# Designing an antibody against acylphosphatase

An exposed β-strand poses a particular chemical problem: its backbone accepts a partner only in the proper geometry, while the side chains around it make demands of their own. On this acylphosphatase from Denitrovibrio, those side chains mix hydrocarbon with charged groups, which are costly to bury unpaired.

Target sequence: MNRLHAVVYGRVQGVGYRAVVQKRAATLGVCGYVRNMPDGTVEIVAEGTEQVLIDLIDIANEGSGWCSVEKIDVAYSAAEGNLEDFSIAY

Starting antibody Fv: VH: QVQLQQSGPGLVKPSQTLSLTCGISGDSIKKFGHAWNWLRQSPSRGLEWLGRTFYIEQWRNDYAVSMKSRITINPDTSRNQFSLQLNSVTPEDTAVYYCARFTMTYIGGKLIYSGVWGRGTLVTVSS VL: QSVLTQPPSASGTPGQRVTISCSGSSSNIGGFSVNWYQQVPGKPPKLLIYYNGKRASGVSDRFSGSKSGTSASLAISGLQSEDEADYYCEAYDSSLSAEVFGGGTKLTVL

This is the structural model for those sequences.
Amino acid sequence: MNRLHAVVYGRVQGVGYRAVVQKRAATLGVCGYVRNMPDGTVEIVAEGTEQVLIDLIDIANEGSGWCSVEKIDVAYSAAEGNLEDFSIAY
Amino acid sequence: QVQLQQSGPGLVKPSQTLSLTCGISGDSIKKFGHAWNWLRQSPSRGLEWLGRTFYIEQWRNDYAVSMKSRITINPDTSRNQFSLQLNSVTPEDTAVYYCARFTMTYIGGKLIYSGVWGRGTLVTVSS
Amino acid sequence: QSVLTQPPSASGTPGQRVTISCSGSSSNIGGFSVNWYQQVPGKPPKLLIYYNGKRASGVSDRFSGSKSGTSASLAISGLQSEDEADYYCEAYDSSLSAEVFGGGTKLTVL
Repeated sequence: MNRLHAVVYGRVQGVGYRAVVQKRAATLGVCGYVRNMPDGTVEIVAEGTEQVLIDLIDIANEGSGWCSVEKIDVAYSAAEGNLEDFSIAY
Repeated sequence: QVQLQQSGPGLVKPSQTLSLTCGISGDSIKKFGHAWNWLRQSPSRGLEWLGRTFYIEQWRNDYAVSMKSRITINPDTSRNQFSLQLNSVTPEDTAVYYCARFTMTYIGGKLIYSGVWGRGTLVTVSS
Repeated sequence: QSVLTQPPSASGTPGQRVTISCSGSSSNIGGFSVNWYQQVPGKPPKLLIYYNGKRASGVSDRFSGSKSGTSASLAISGLQSEDEADYYCEAYDSSLSAEVFGGGTKLTVL
């Protein structure tokens, strides 16, 4: 079990990006959250198996038709076990 | 352009603590996605990753399992630098020590890895 | 022991093609990109290849990299005396949550 921290750059706020990511991530059974950051980026924090987190990155990179993902900076750490079902955070 | 500048003594006596510092210019130590690493290299062991520190909501550390009992890596945000402390050294800890920034980024669905290295510091552990 | 396995040495004569292998597992090379570093004596490692086969800035097109399954390979064509160096493979390992390196390959140009 690993913990993923991701920061998504691009046209990703105000375009339904978080809702698409949350809806698709819920089918993976991953714990964590997605939220807007003050600098215009979107943060994703998640815990899961290696493959589940790879699948989550694929979801985050695809976004939706109104989003434009330029890059996703990522960092991994040991799972902490303190995240709930994947949700939108504020 | 990011540059890493290492400092610290080149000679340490056995059983003492090895202490090194890495200063950062052209980047911020708190920047997301930037992990601040210490590595070392010796003829007998090759290149070894020792550990890293990085900021995600809070400061986090990862240490190589073999080093966990002896190593501390500390960030210093006010000086934009990070340090290595390795306790209870023996002559087997003689090596060139490097600090490095590693980043991982997905672009177009492809993972890109990048590293910026300091020049290295030879530390000799001897009586 | 290195997490990634490389031959400890390799050699060739000028003009030849040499390959250096790097063997890993599904938690590193199988799921993540491979970088290659060149190190000449007295200097820090220098990024040579990233993302399996992309050359870093200023790196000759004589260097190429590839990955298949859980293994990677660095190829040097048209071998030159200045290619004599140590070469390291590297990848992220998700099971260790850490960067992992090969043991290095000392390339000798005969």

All structures and outcomes here are computed rather than measured, with each effect resting on a model's assessment of the predicted interface. H: and L: mark the antibody's heavy and light chains, numbered sequentially rather than by an antibody scheme; unprefixed residues belong to the target.

Initially, CDR-H3 pairs with the target's backbone, H:Met104 with Val74 and H:Tyr106 with Ile72, while H:Phe32 rests against His5, Ala6, Val7 and Asp73. Each step modifies the best design so far, and only improvements are carried forward.

## Step 1

Problem: H:Ile56 rests against His5, H:Ile107 grazes Glu70 and Lys71, and H:Gly108 has no stable contact. Is H:Ile56Val + H:Ile107Pro + H:Gly108Lys predicted to harm or help the complex?

Solution: To harm it greatly. No reliable binding geometry emerges. Valine may cover His5 less well, or proline may distort CDR-H3, but the effects cannot be separated.

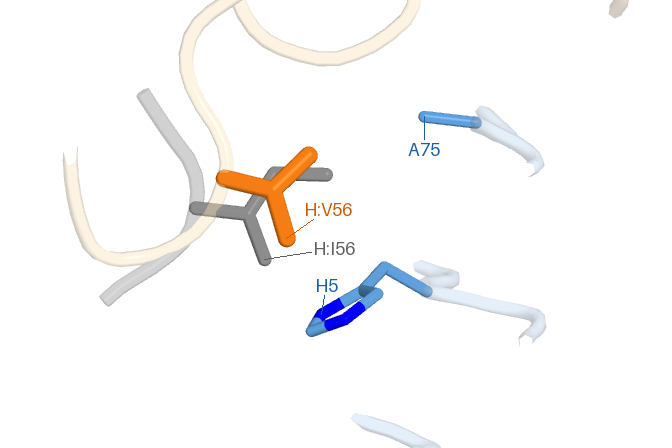
H:Ile56Val near His5 and Ala75, with the old side chain gray, the new one orange and target residues blue. Only one of the repeated predictions is pictured each time, with dashes for its possible hydrogen bonds; the text goes by what most predictions agree on, which may be fewer bonds.

## Step 2

Problem: H:Ile107 brushes Glu70 and Lys71, while L:Tyr92 has no lasting contact. Evaluate H:Ile107Phe + L:Tyr92Leu: better predicted binder, worse or equivalent?

Solution: Worse. The antibody cannot be placed with confidence, and the sparse original contacts do not explain why.

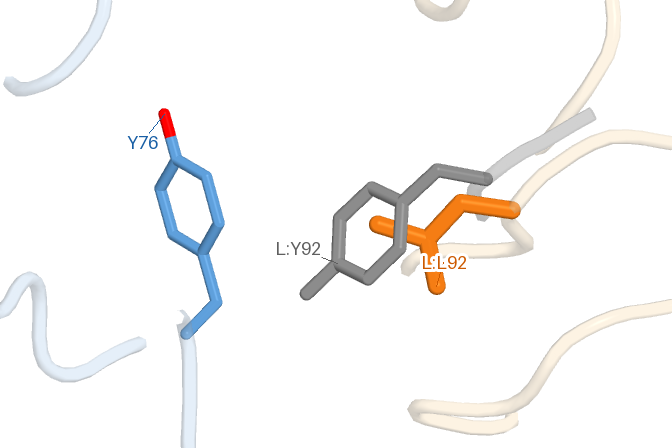
L:Tyr92Leu near Tyr76, with the variant superimposed on the earlier design's pose.

## Step 3

Problem: H:Ile56 leans on His5; L:Ser95 and L:Ser97 lack regular target partners. Is H:Ile56Asn + L:Ser95Lys + L:Ser97Gln predicted to improve on the best design so far?

Solution: No, it is a large step backward, with an uncertain pose. Asparagine may suit the His5 ring less well than hydrophobic isoleucine does, though the light-chain substitutions could contribute.

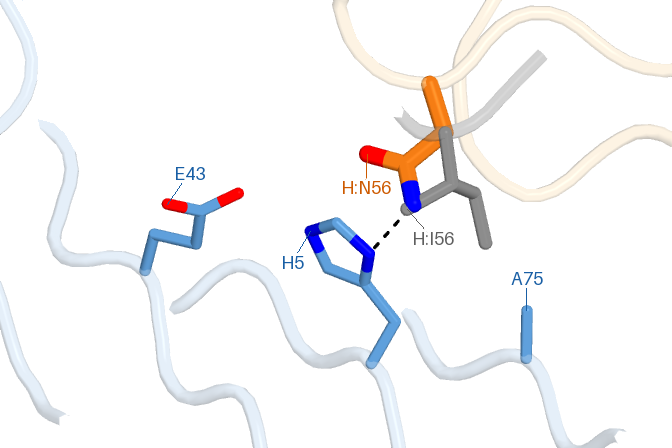
H:Ile56Asn with His5, Glu43 and Ala75.

## Step 4

Problem: H:Ile107 only skims Glu70 and Lys71, and L:Ser97 has no persistent contact. What is the predicted effect of H:Ile107Thr + L:Ser97Arg on binding?

Solution: Strongly negative, leaving no dependable pose. Proline, phenylalanine and threonine at H:107 all appear in poorer designs, so isoleucine may support the loop's shape, although none is tested alone.

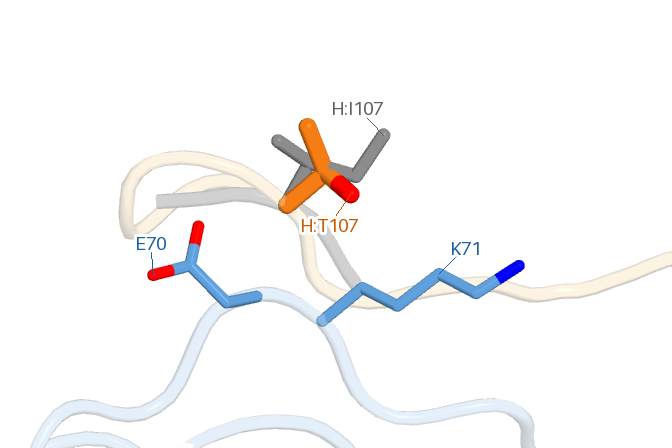
H:Ile107Thr beside Glu70 and Lys71.

## Step 5

Problem: H:Tyr106 lies against Ile57 and Val74 and pairs with Ile72's backbone. H:Arg60 grazes Glu80, and L:Tyr92 has no firm contact. Does H:Arg60His + H:Tyr106Leu + L:Tyr92Phe improve predicted binding, or is it a liability?

Solution: It is a serious liability, and the complex is poorly defined. One plausible cause is that leucine cannot span the target's helix and strand as an aromatic ring does.

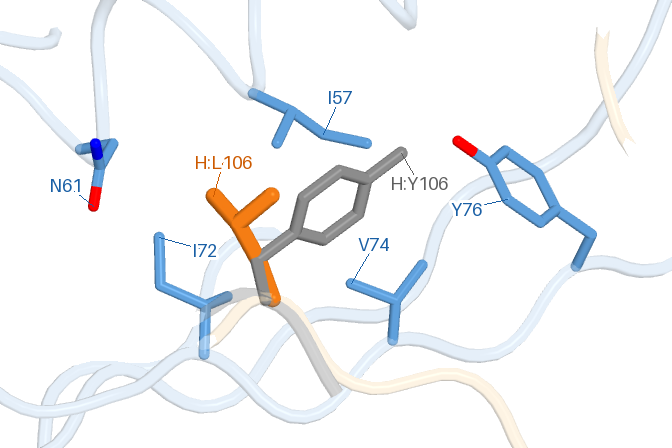
H:Tyr106Leu among Ile57, Asn61, Ile72, Val74 and Tyr76.

## Step 6

Problem: Neither H:Gln58 in CDR-H2 nor H:Gly108 in CDR-H3 consistently touches the target. Is H:Gln58Tyr + H:Gly108Arg harmful or helpful to the modelled complex?

Solution: Helpful, and both substitutions are kept. H:Tyr58 meets His5 and hydrogen-bonds to Glu80, while H:Arg108 pairs backbone to backbone with Glu70. Elsewhere, H:Phe54 reaches Ala75, and H:Arg60 hydrogen-bonds to Ser77 and Ala78's backbone. Replacing flexible glycine may extend the strand pairing, though either substitution could drive the gain.

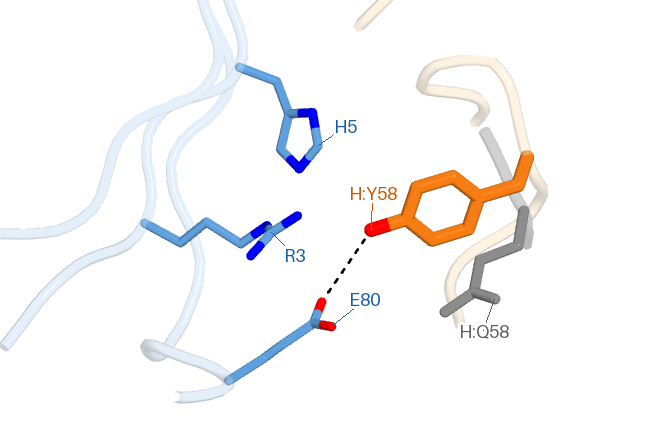
H:Gln58Tyr with Arg3, His5 and Glu80.

## Step 7

Problem: H:Tyr58 engages His5 and Glu80; H:Tyr106 contacts Ile57, Asn61, Val74 and Ile72's backbone. Is H:Tyr58Gln + H:Tyr106Leu expected to be an improvement?

Solution: No, it is a major setback, with no trustworthy pose. The starting design docks with H:Gln58, so suspicion falls mainly on H:Leu106, as in step 5.

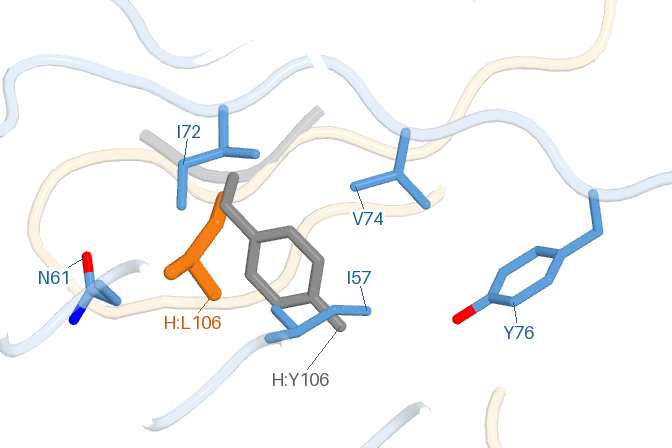
H:Tyr106Leu shown with Ile57, Asn61, Ile72, Val74 and Tyr76.

## Step 8

Problem: H:Glu57 lightly touches Arg35, Met37 and Glu43. H:Met104 pairs with Val74 and rests on it and Tyr76; H:Thr105 contacts Lys71 and hydrogen-bonds to Asp73. What is the computed effect of H:Glu57Phe + H:Met104Thr + H:Thr105Gln on binding?

Solution: Strongly positive, and all are carried forward. H:Phe57 settles against Val7, Met37 and Glu43. H:Thr104 keeps Val74 but leaves Tyr76, and H:Gln105 keeps Asp73 but leaves Lys71. H:Arg52 gains a hydrogen bond to Tyr76's backbone, while H:Tyr58 loses its contacts and H:Tyr106 releases Asn61. Removing a negative charge near Glu43 plausibly helps, though its share is unknown.

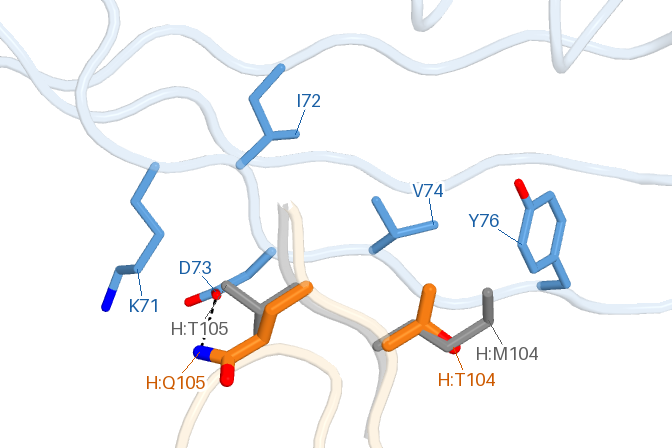
H:Met104Thr + H:Thr105Gln along Lys71, Ile72, Asp73, Val74 and Tyr76.

## Step 9

Problem: H:Thr104 pairs with and rests on Val74, and H:Gln105 hydrogen-bonds to Asp73. Does H:Thr104Asn + H:Gln105Thr improve modelled binding, or is it a liability?

Solution: It improves predicted binding and is kept. H:Asn104 preserves the Val74 contacts, while the restored H:Thr105 holds Asp73 and regains Lys71. Threonine's β-branched side chain may favor the extended backbone here, but asparagine could also contribute.

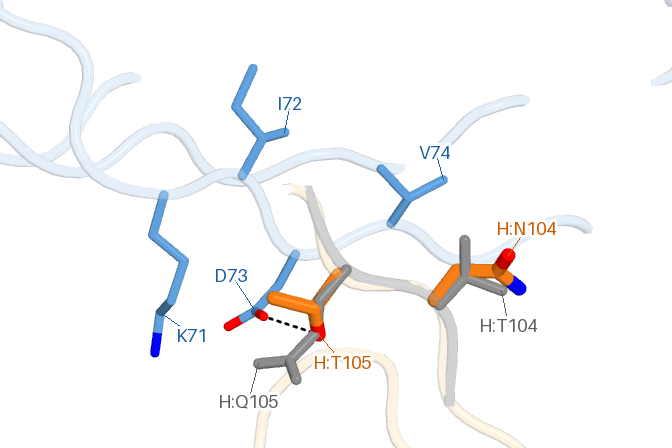
H:Thr104Asn + H:Gln105Thr opposite Lys71, Ile72, Asp73 and Val74.

## Step 10

Problem: H:Arg60 now lies against Ser77 and forms a salt bridge with Glu80; H:Leu111 and L:Ser97 have no stable contacts. Is H:Arg60Lys + H:Leu111His + L:Ser97Gly predicted to be harmful or helpful?

Solution: Helpful, giving a new best design so far. Lysine keeps arginine's contacts, and the other new residues still do not engage the target. H:Thr105 trades Lys71 for a hydrogen bond to Ile72's backbone, L:Tyr51 reaches Ile54, and H:Phe32 leaves His5 and Ala6. The benefit may be indirect, through a shift in fit.

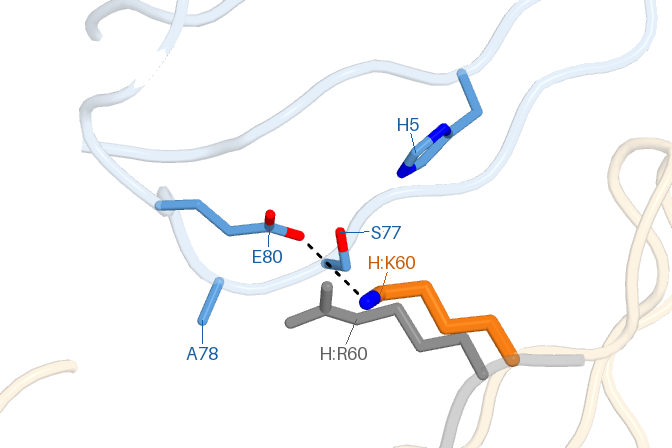
H:Arg60Lys near His5, Ser77, Ala78 and Glu80.

## Step 11

Problem: L:Gly31 brushes Glu50, and L:Tyr92 skims Asn2 and Ala78. Evaluate L:Gly31Tyr + L:Tyr92Trp: better, worse or equivalent in predicted binding?

Solution: About equivalent, so neither is kept. L:Tyr31 still only brushes Glu50, and L:Trp92 finds no lasting partner. The added bulk apparently makes no useful contact.

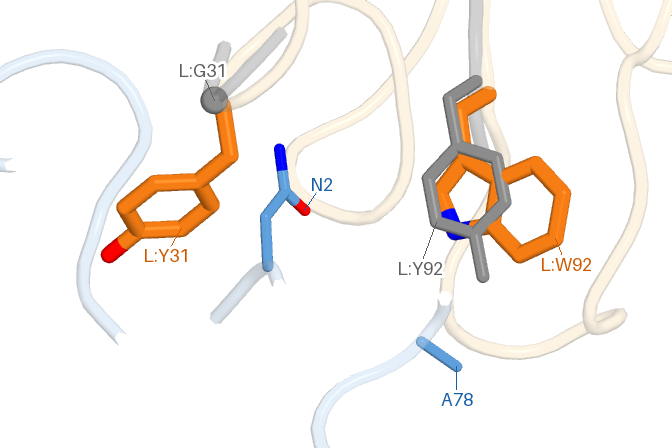
L:Gly31Tyr + L:Tyr92Trp with Asn2 and Ala78.

## Step 12

Problem: H:Phe57 covers Val7, Met37 and Glu43; H:Tyr106 engages Ile57, Ile72 and Val74; H:Arg108 pairs with and lies along Glu70. Is H:Phe57Glu + H:Tyr106Trp + H:Arg108Gln a predicted improvement?

Solution: No, it falls far behind. H:Glu57 retains only Met37, H:Trp106 adds Asn61, and H:Gln108 keeps just the backbone bond. H:Thr105 loses its Ile72 bond, and H:Phe32 shifts from Asp73 toward His5 and Ala6. Adding an acid and removing a base probably suits this acidic surface poorly; tryptophan's bulk may also disturb the fit.

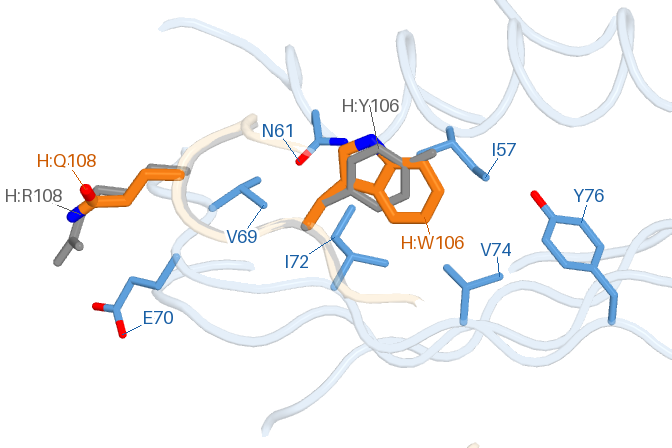
H:Tyr106Trp + H:Arg108Gln near Ile57, Asn61, Glu70, Ile72 and Val74.

## Step 13

Problem: H:Phe54 spans His5 and Ala75, and H:Arg108 holds Glu70. What is the expected effect of H:Phe54Ile + H:Arg108Gly on binding?

Solution: Negative. H:Ile54 keeps only Ala75, although H:Phe32 and H:Tyr58 return to His5. H:Gly108 releases Glu70, H:Thr105 loses its hydrogen bonds, and H:Tyr106 leaves Val74. Glycine may loosen the paired strand, with the missing ring a possible further cost.

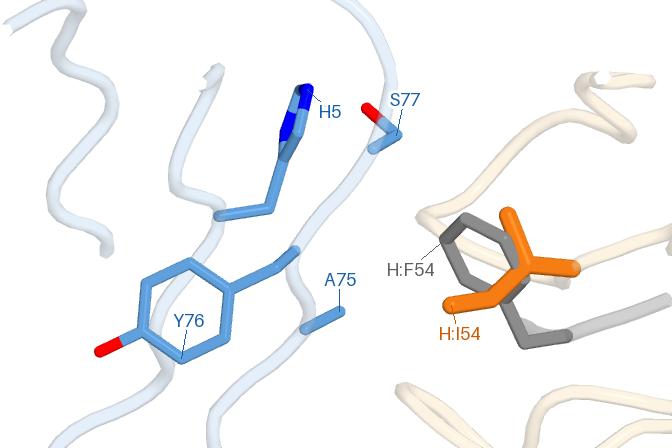
H:Phe54Ile beside His5, Ala75, Tyr76 and Ser77.

## Step 14

Problem: H:Asn104 pairs with Val74, L:Phe32 rests on Asn2, and L:Tyr92 grazes Asn2 and Ala78. Does H:Asn104His + L:Phe32Tyr + L:Tyr92Trp improve computed binding, or is it a liability?

Solution: It is a liability. H:His104 keeps Val74 and adds Tyr76, L:Tyr32 moves to Glu50, and L:Trp92 has no firm contact. H:Thr105 loses its Ile72 bond. The larger histidine may nudge the strand, though L:Tyr32 could equally be responsible.

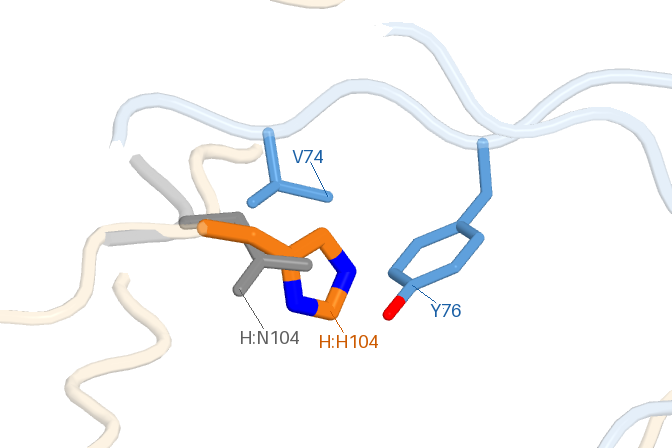
H:Asn104His next to Val74 and Tyr76.

## Step 15

Problem: H:Asn104 engages Val74, L:Ser33 hydrogen-bonds to Glu50 through backbone and side chain, and L:Tyr51 leans on Ile54. Is H:Asn104Gly + L:Ser33Lys + L:Tyr51Lys harmful or helpful to the predicted complex?

Solution: Very harmful, with no convincing pose. Glycine may slacken CDR-H3, and lysine may be too long to replace serine's hydroxyl. Adding positive charge near an acid guarantees nothing.

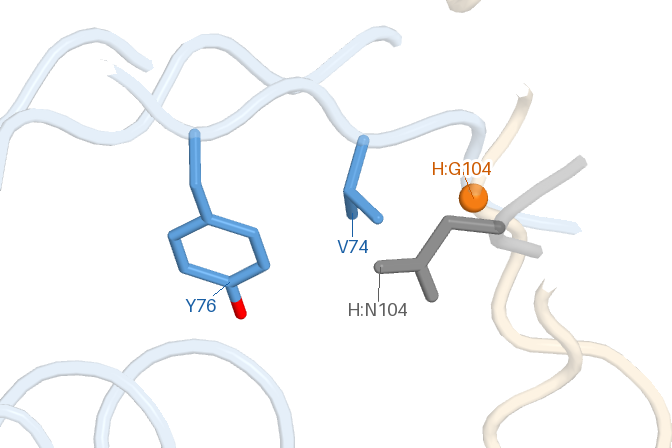
H:Asn104Gly with Val74 and Tyr76.

## Step 16

Problem: H:Thr105 hydrogen-bonds to Asp73 and Ile72's backbone; H:Tyr106 pairs with Ile72 and covers Ile57 and Val74. Evaluate H:Thr105Met + H:Tyr106Phe: better modelled binder, worse or equivalent?

Solution: Much worse. H:Met105 merely grazes Ile72 and Asp73. H:Phe106 keeps the backbone bond and contacts Ile57, Asn61 and Ile72, but loses Val74. Each substitution removes a hydroxyl; threonine's seems the likelier cost, given the vanished hydrogen bonds.

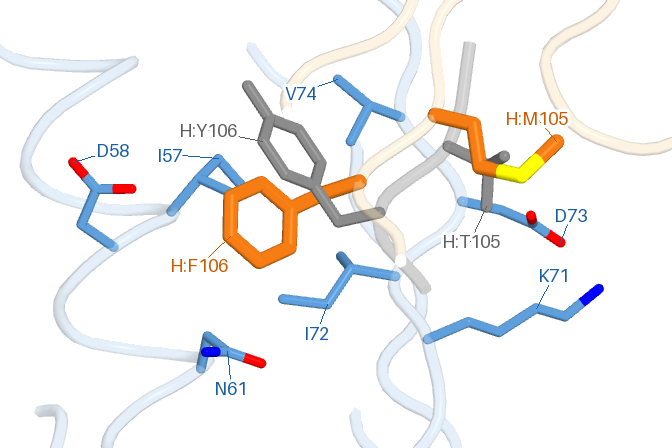
H:Thr105Met + H:Tyr106Phe among Ile57, Asn61, Ile72, Asp73 and Val74.

## Step 17

Problem: L:Gly31 just reaches Glu50, and L:Tyr92 lightly touches Asn2 and Ala78. Is L:Gly31Leu + L:Tyr92Gly predicted to beat the best design so far?

Solution: No, it is roughly equal and is not kept. L:Leu31 only skims Glu50, and L:Gly92 has no regular contact. Both positions appear peripheral in this design.

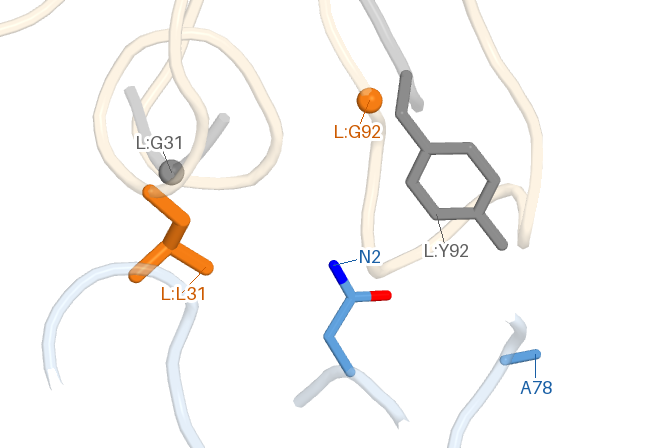
L:Gly31Leu + L:Tyr92Gly with Asn2 and Ala78.

## Step 18

Problem: H:Phe57 lies across Val7, Met37 and Glu43, and L:Tyr51 rests on Ile54. What is the predicted effect of H:Phe57Asn + L:Tyr51Gly on binding?

Solution: Roughly neutral, so neither is kept. H:Asn57 hydrogen-bonds to Glu43, L:Gly51 gives up Ile54, and H:Phe32 regains His5 and Ala6. The new contacts may offset the lost packing, and neither ring appears essential.

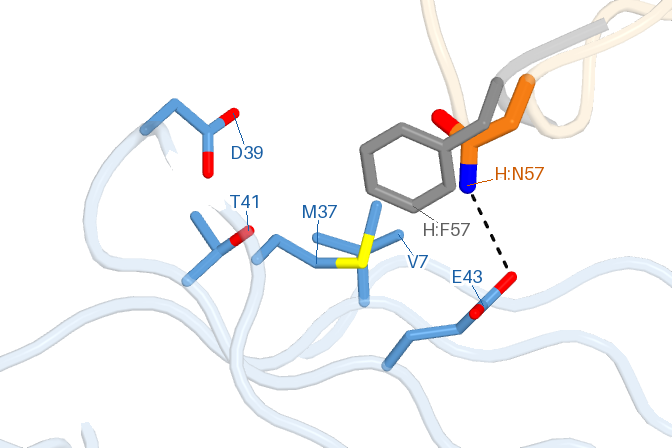
H:Phe57Asn near Val7, Met37, Asp39, Thr41 and Glu43.

## What this target wants

The best design overall comes from step 10 and is predicted to bind far better than the start. It carries H:Glu57Phe + H:Gln58Tyr + H:Arg60Lys + H:Met104Asn + H:Gly108Arg + H:Leu111His + L:Ser97Gly, and its interface is modelled with confidence.

Final sequence: VH: QVQLQQSGPGLVKPSQTLSLTCGISGDSIKKFGHAWNWLRQSPSRGLEWLGRTFYIFYWKNDYAVSMKSRITINPDTSRNQFSLQLNSVTPEDTAVYYCARFTNTYIRGKHIYSGVWGRGTLVTVSS VL: QSVLTQPPSASGTPGQRVTISCSGSSSNIGGFSVNWYQQVPGKPPKLLIYYNGKRASGVSDRFSGSKSGTSASLAISGLQSEDEADYYCEAYDSSLGAEVFGGGTKLTVL

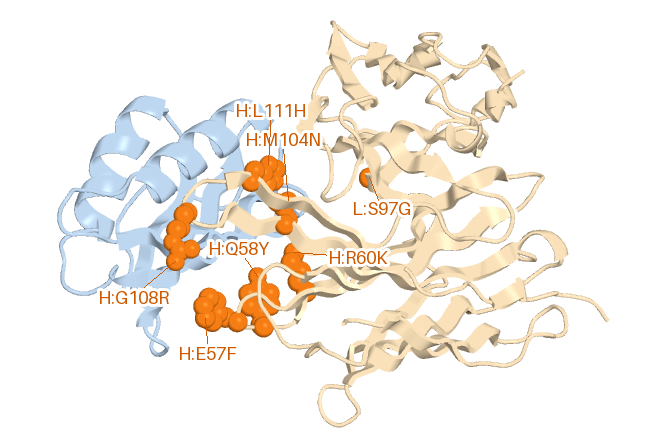
The whole final complex, with the target pale blue, the antibody pale orange and side chains that differ from the start as orange spheres.

Because substitutions come in groups, individual preferences remain inferences. Above all, the predictions favor a CDR-H3 that pairs with the backbone of Glu70, Ile72 and Val74. They prefer a compact polar residue such as asparagine at H:104, threonine at H:105 for Asp73, tyrosine at H:106 between Ile57 and Val74, isoleucine at H:107, and arginine at H:108 along Glu70.

Around that strand, they favor hydrophobic cover from H:Phe32 over Val7 and from H:Phe54 and H:Ile56 over His5, an uncharged residue at H:57 beside Glu43, a basic one at H:60 for Glu80, and serine at L:33 for Glu50. L:31 and L:92 tolerate very different sizes in the final design.

The predictions argue against an acid at H:57, glycine at H:104 or H:108, smaller or polar replacements for H:Ile56, and trading away the hydroxyl of H:Thr105 or the ring of H:Tyr106.